# Polar recognition of a DUF1540 domain by a minibinder

An aspartate on one of the target's strands lay against two binder tyrosines, accepting a hydrogen bond from one and touching the other. The target was a DUF1540 domain-containing protein from Eubacteriales, and the 90-residue minibinder met it with two helices and a long loop. All complexes were modeled, so both structures and binding outcomes are predictions rather than measurements.

Target sequence: MPRLDCSVVNCRYNQDHGCTRDNISVGGAGANSTSETCCDSFEEKRSDTMTNSTKEPSLKVNIRCEAKKCMHNDDCTCRADGIDVGGSNACRCEQTACGTFCRK

Starting binder: GLSLEEYRRRYAERGAKIFAARGVNFPSIDEKLYPTPEMVEALVRANDRLQEILRAMPPDAPDEEFRRRAREVKDELYAELRRLKREAAQ

The two are predicted to dock like this:
Amino acid sequence: MPRLDCSVVNCRYNQDHGCTRDNISVGGAGANSTSETCCDSFEEKRSDTMTNSTKEPSLKVNIRCEAKKCMHNDDCTCRADGIDVGGSNACRCEQTACGTFCRK
Amino acid sequence: GLSLEEYRRRYAERGAKIFAARGVNFPSIDEKLYPTPEMVEALVRANDRLQEILRAMPPDAPDEEFRRRAREVKDELYAELRRLKREAAQ
């Protein structure tokens, strides 16, 4: 499982640059660059009222990825040792991206 | 023709491919993620540092040693990028 460094601090699943989800999906079918990718699992952090549970953040996350032109993509699974996801002021998933995308 | 920004982007992309061949992933220059000149400069400096490290290593050095050195460089880069992003948000 790849390591994840996520700087999208406005994501509800972000904690200490980790992710509290077990799985994430990177979008951008047909992407030719980082800017055309996104984290499809992003949800904007809201003023929270009450939650019945929280998950601990993980440094390693299962990553599905639609960006098939990336050299790290293997059958829609990320084979990189780690990725970084950015978009620190994101309000929508399109404002996030996989910073590790590298075109074949 | 190619701008100076495009030459820097291509240089960084070449570095990233060399690092990936040795099992090290490295962030790309991207206007969406790294919109300020200071952030781009930080990325270029870290990329240069990794290329210098690789050039200085013996040809038969294990990839694990490069991965260890690269982790140190990347940790410093991400700390600097976090600082720069906070400053840009002011």

Each variant was built on, and compared with, the best design so far, called the template. All edits were in the binder.

## The loop and its flanking helices

Per the model, Ser28→Gln/Lys85→Glu probably raised affinity. Loop residue 28 kept its backbone pairing with target Gly99 but lost a hydrogen bond to the Phe101 backbone. On helix 3, residue 85 switched its hydrogen bond from target Ser7 to Ser88, whose hydroxyl could donate to a carboxylate. Neither edit could be credited alone, and both entered the template.

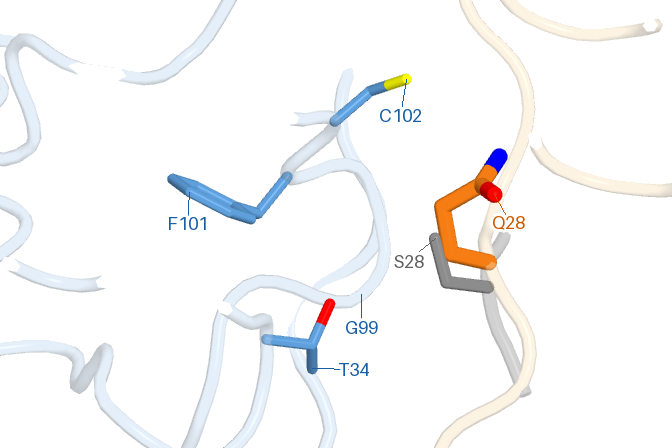
Ser28→Gln near target Thr34, Gly99, Phe101 and Cys102, with the old side chain gray, the new one orange and target residues blue. Dashes in these pictures mark polar contacts in a single prediction; the text follows the consensus of the predictions, so the two can differ.

What Lys17→Ile/Glu85→Lys did to predicted binding was reduce it sharply. Lys17, on helix 1, had rested against target Met71 and Cys102, and Glu85 had bonded to Ser88. The variant could not be placed reliably. Since the starting binder had tolerated Lys85, suspicion fell partly on the shorter, branched isoleucine.

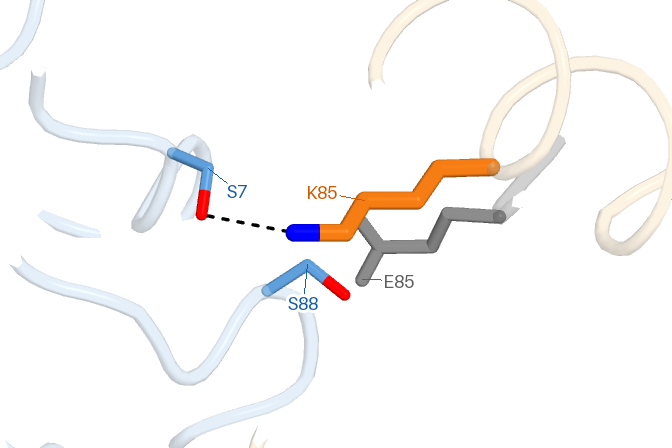
Glu85→Lys beside target Ser7 and Ser88.

Predicted binding after Val24→Arg/Lys32→Gln was much weaker, with no dependable pose. Val24 had only grazed target Asp81, but loop residue Lys32 had hydrogen-bonded to the backbone of Ser35, Glu94 and Thr96. Glutamine, shorter and neutral, was plausibly a poor substitute among those carbonyls.

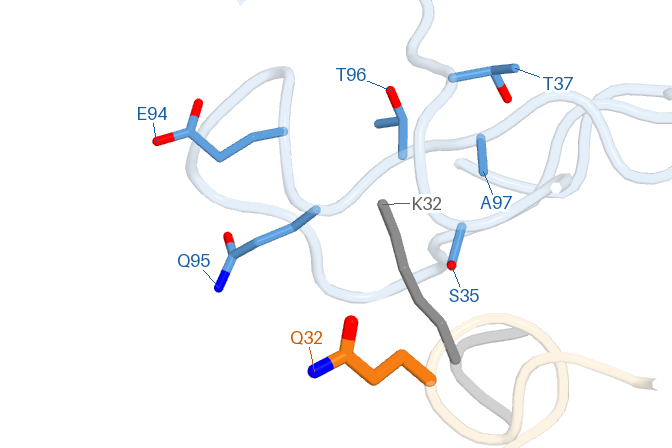
Lys32→Gln, overlaid on the template's pose, among target Ser35, Glu94, Gln95 and Thr96.

## Loop contacts around target Thr34 and Gly82

The model suggested that Leu33→Val/Lys74→Phe greatly lowered affinity. Leu33 had nestled against target Thr34, Gly86 and Ala97, while Lys74 on helix 3 had no consistent partner. The resulting complex was uncertain, but valine may have been too short to reach that patch.

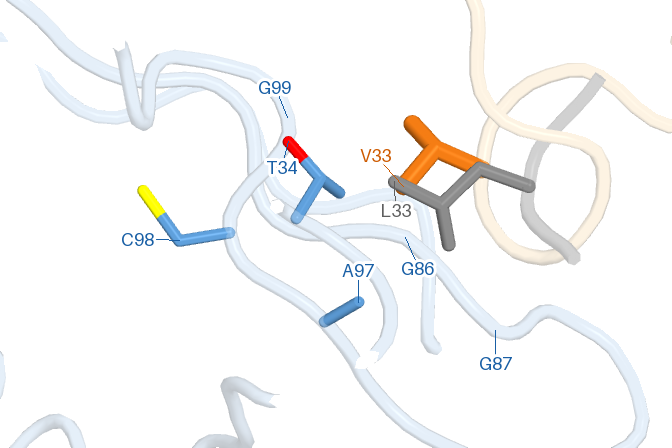
Leu33→Val near target Thr34, Gly86 and Ala97.

The computed effect of Leu33→Glu/Glu72→Ala was a large loss of binding, and no convincing pose emerged. Glu72 on helix 3 had made no lasting target contact. The likelier cause was a carboxylate where leucine had covered small, uncharged residues.

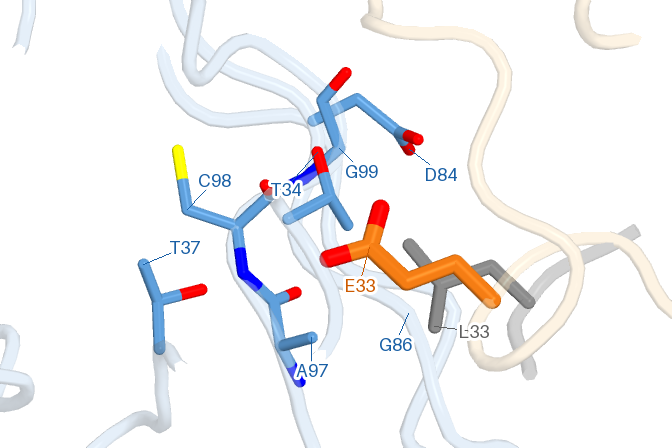
Leu33→Glu, overlaid on the template's pose, near target Thr34, Asp84, Gly86 and Ala97.

Modeled binding after Asn25→Arg/Glu85→Arg fell steeply, leaving the complex unresolved. Loop residue Asn25 had hydrogen-bonded to target Asp81 and the Gly82 backbone while lying against Thr100. Arginine may have been too large there, and the acidic partner for Ser88 was removed as well.

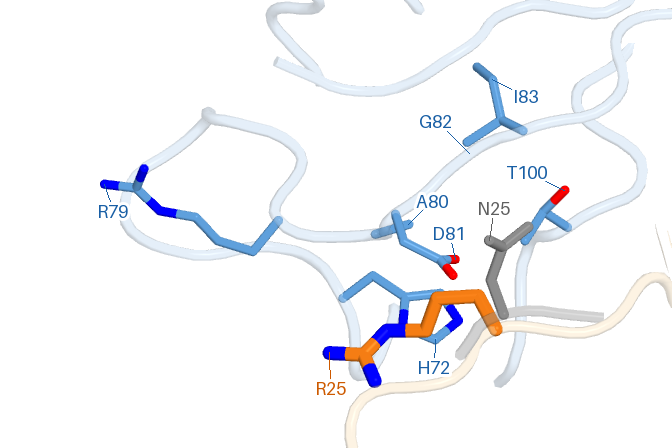
Asn25→Arg near target His72, Asp81, Gly82 and Thr100.

## The faces near target Asp5 and Arg3

Per the model, Asp30→Glu/Tyr78→Arg probably lowered affinity. In the loop, Asp30 had touched target Thr34 and bonded to the Ser35 backbone. On helix 3, Tyr78 had covered Asp5 and Asp84. No reliable pose showed whether the longer acid or the missing ring mattered more, although arginine might have seemed suited to those aspartates.

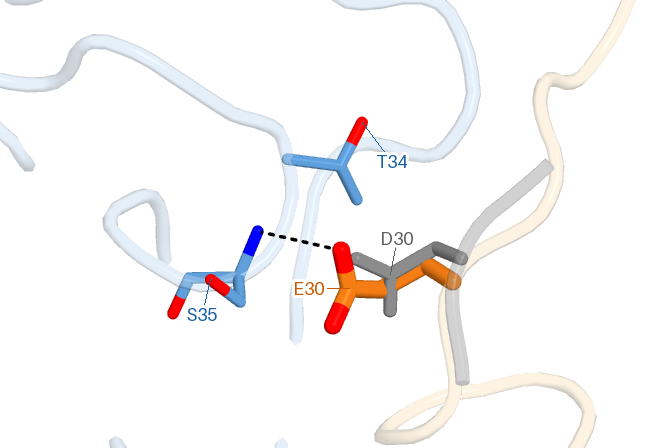
Asp30→Glu beside target Thr34 and Ser35.

What Glu13→Asp/Asp75→Glu did to predicted binding was weaken it. Glu13 on helix 1 had merely brushed target Cys102, and Asp75 on helix 3 had no steady partner. These sparse contacts did not explain the loss or the uncertain placement.

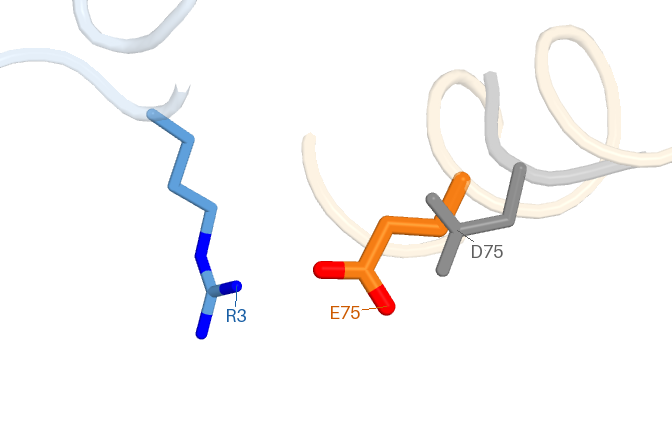
Asp75→Glu near target Arg3.

Computed binding after Arg71→Met/Asp75→Glu was reduced, again without a trustworthy pose. Arg71 on helix 3 had lain against target Arg3, so methionine removed a like-charge pairing, to no apparent benefit. Asp75→Glu, shared with the previous variant, was a possible cause but was never tested alone.

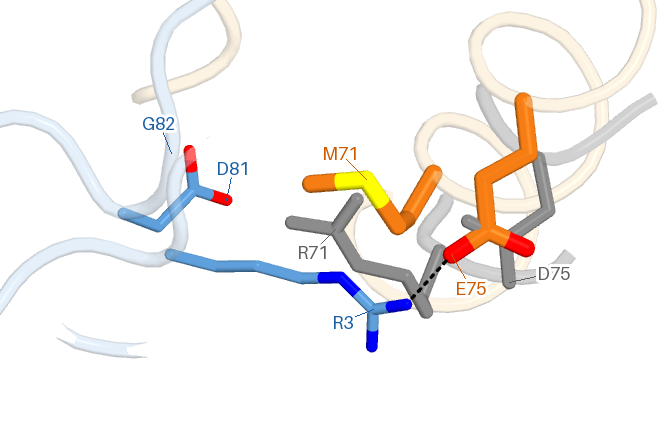
Arg71→Met/Asp75→Glu near target Arg3, Asp81 and Gly82.

## Binder contacts from target Asp81 to His17

According to the model, Asn25→Ser/Gln28→Ser probably raised affinity greatly. Ser25 kept the hydrogen bonds to target Asp81 and the Gly82 backbone, and added a side-chain bond to Asp81. It gave up packing against Gly82 and Thr100, and binder Asp30 lost its packing against Ser35. The restored Ser28 still paired with Gly99. A compact hydroxyl plausibly suited the Asp81 carboxylate, though the edits were not separated. Both joined the template.

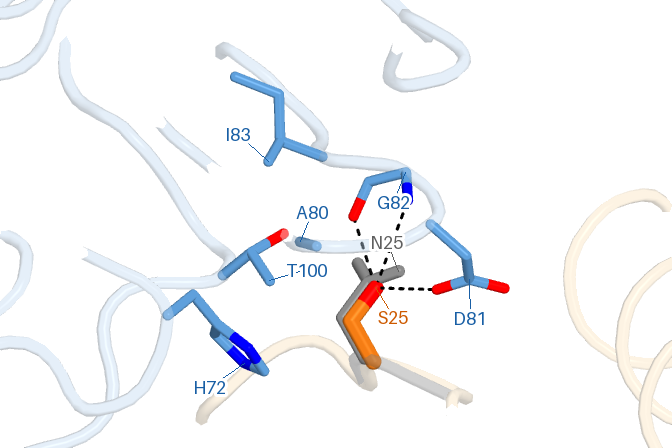
Asn25→Ser near target His72, Asp81, Gly82 and Thr100.

The predicted effect of Pro27→Leu/Leu33→His was a severe loss of binding, with no settled pose. Pro27 had only skimmed target Asp84, Gly99 and Thr100, but may have stiffened the loop. Histidine put a polar ring where leucine had met Thr34, Gly86 and Ala97.

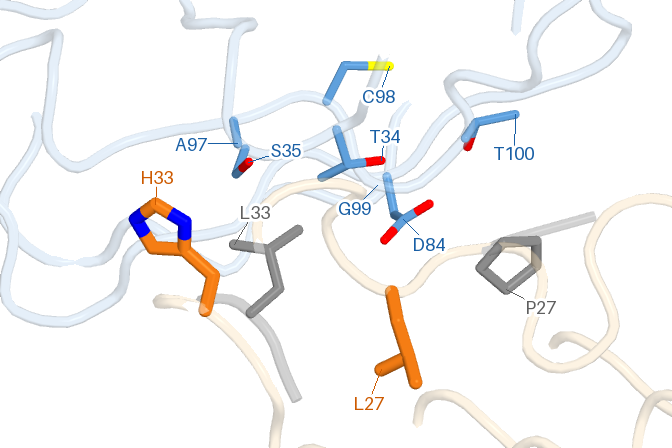
Pro27→Leu/Leu33→His, overlaid on the template's pose, near target Thr34, Asp84, Ala97 and Gly99.

Modeled binding after Ser25→Arg/Leu33→Glu was far weaker, and the binder's position was unclear. The variant removed both the hydroxyl that bonded to target Asp81 and the leucine against Thr34. Each substitution had already appeared in a variant predicted to bind much less well.

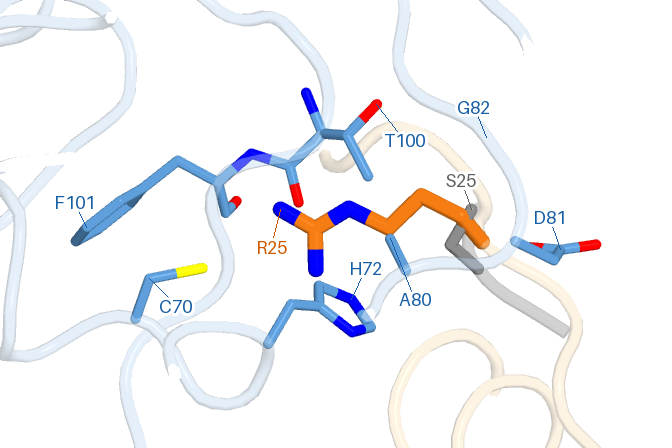
Ser25→Arg, overlaid on the template's pose, near target His72, Asp81, Gly82 and Thr100.

The model indicated that Lys17→Tyr/Arg82→Phe probably cut affinity sharply. In this template, Lys17 also bonded to the target's Arg103 backbone, while Arg82 on helix 3 formed a salt bridge with Asp5 and leaned on His17. No credible pose was found, and neutral rings presumably could not replace those charged groups.

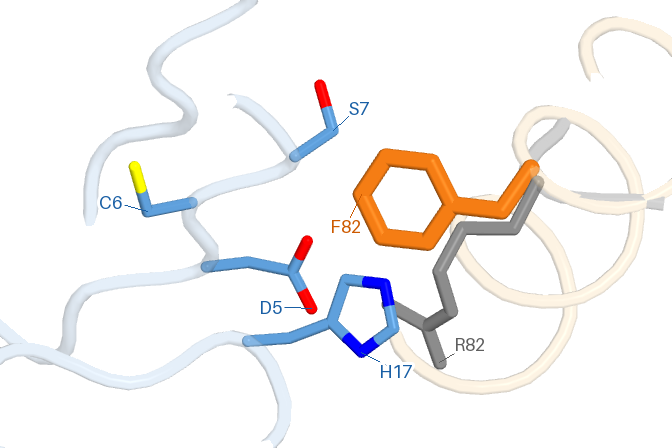
Arg82→Phe, overlaid on the template's pose, near target Asp5, Ser7 and His17.

What Leu33→Lys/Glu85→Arg did to computed binding was reduce it greatly, leaving no firm pose. Lysine brought charge to the leucine's patch, and arginine replaced the acid that bonded to target Ser88. Either could have been responsible.

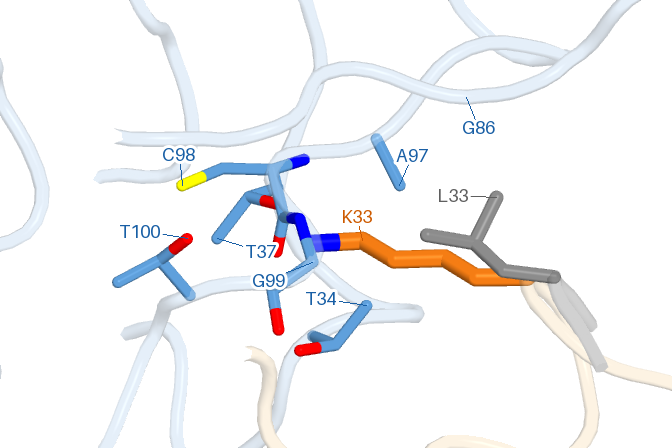
Leu33→Lys, overlaid on the template's pose, near target Thr34, Gly86 and Ala97.

## Helix 3 and the target's aspartates

Predicted binding after Lys74→Arg/Glu85→Asp was essentially unchanged. Lys74 had by now formed a salt bridge with target Asp81, which arginine preserved, and Asp85 kept the hydrogen bond to Ser88. Charge seemed to matter more than length at these positions. The template was retained.

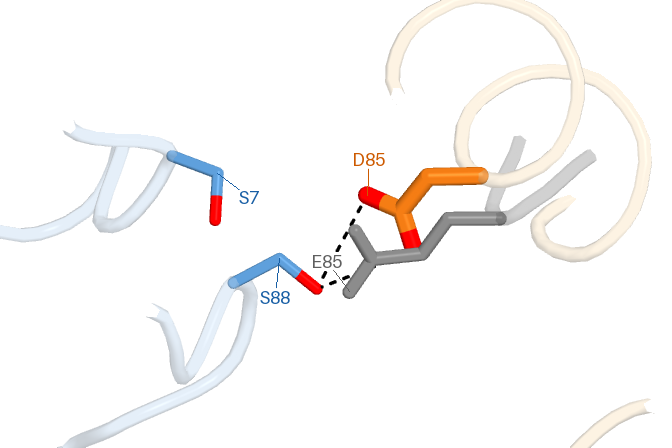
Glu85→Asp beside target Ser7 and Ser88.

Per the model, Asp75→Tyr/Glu85→Ile probably lowered affinity. Tyrosine lost the salt bridge that Asp75 made with target Arg3 in this template, and isoleucine traded the Ser88 bond for glancing contact with Ser7 and His17. Binder Lys32 also stopped packing against Ser35. A new hydrogen bond from binder Tyr78 to Asp84 apparently did not compensate.

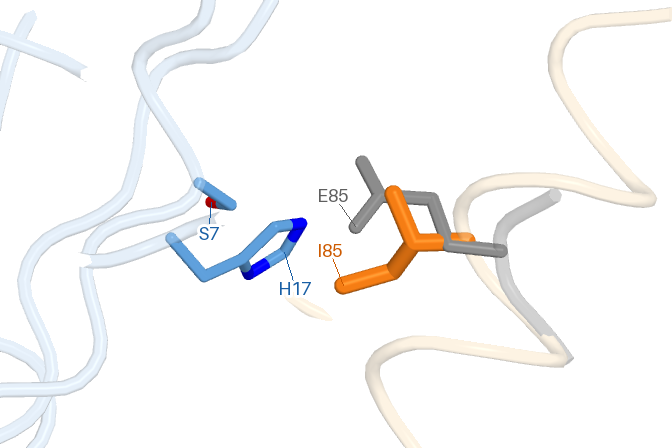
Glu85→Ile near target Ser7 and His17, with the template overlaid on the variant's pose.

The computed effect of Tyr34→Lys/Tyr78→Phe was to improve binding. Loop residue 34 lost its hydrogen bond to target Asp84 and gained no regular partner, while Phe78 still covered Asp5 and Asp84. Binder Asp30 regained its packing against Ser35, and Lys32 added a bond to the Thr37 backbone, although Leu33 lost touch with Ala97. The loop may have settled more favorably, but neither edit was isolated. Both were kept.

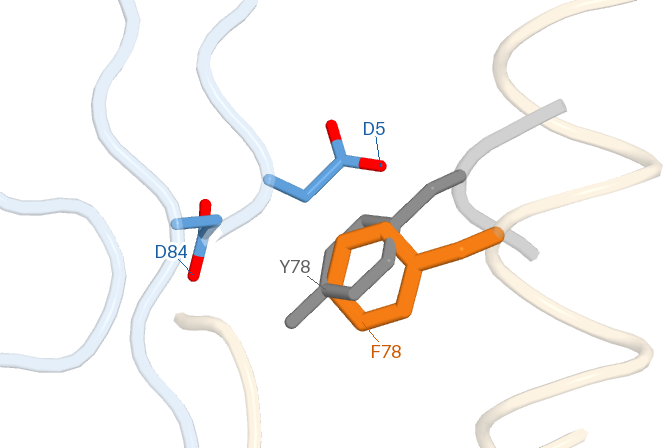
Tyr78→Phe against target Asp5 and Asp84.

## The complete interface

That variant was the best overall. It differed from the start by Asn25→Ser/Tyr34→Lys/Tyr78→Phe/Lys85→Glu, had a confidently modeled interface and was predicted to bind far better.

Final binder: GLSLEEYRRRYAERGAKIFAARGVSFPSIDEKLKPTPEMVEALVRANDRLQEILRAMPPDAPDEEFRRRAREVKDELFAELRRLEREAAQ

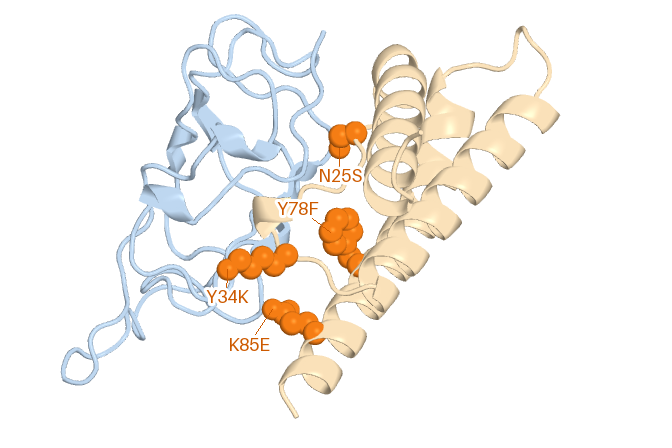
The final complex, with the target pale blue, the binder pale orange and side chains that differ from the start as orange spheres.

The predictions favored a binder loop rich in hydrogen bonds, with position-by-position preferences inferred from paired edits. They favored serine at 25 for target Asp81 and Gly82, backbone pairing between residue 28 and Gly99, and a short acid at 30 beside Ser35. They also favored lysine at 32 among the target's backbone carbonyls and leucine at 33 against Thr34 and Gly86.

On the binder's helices, the models favored Lys17 against target Met71 and Cys102, a positive charge at 74 for Asp81, a ring at 78 over Asp5 and Asp84, and Arg82 for Asp5. An acid was preferred at 85, although its Ser88 bond was not evident in the final model. The tyrosine hydroxyls near Asp84 appeared dispensable.

The predictions argued against arginine at binder positions 25 and 85, shorter, polar or charged replacements for Leu33, and removing the positive charge from 17, 32 or 82.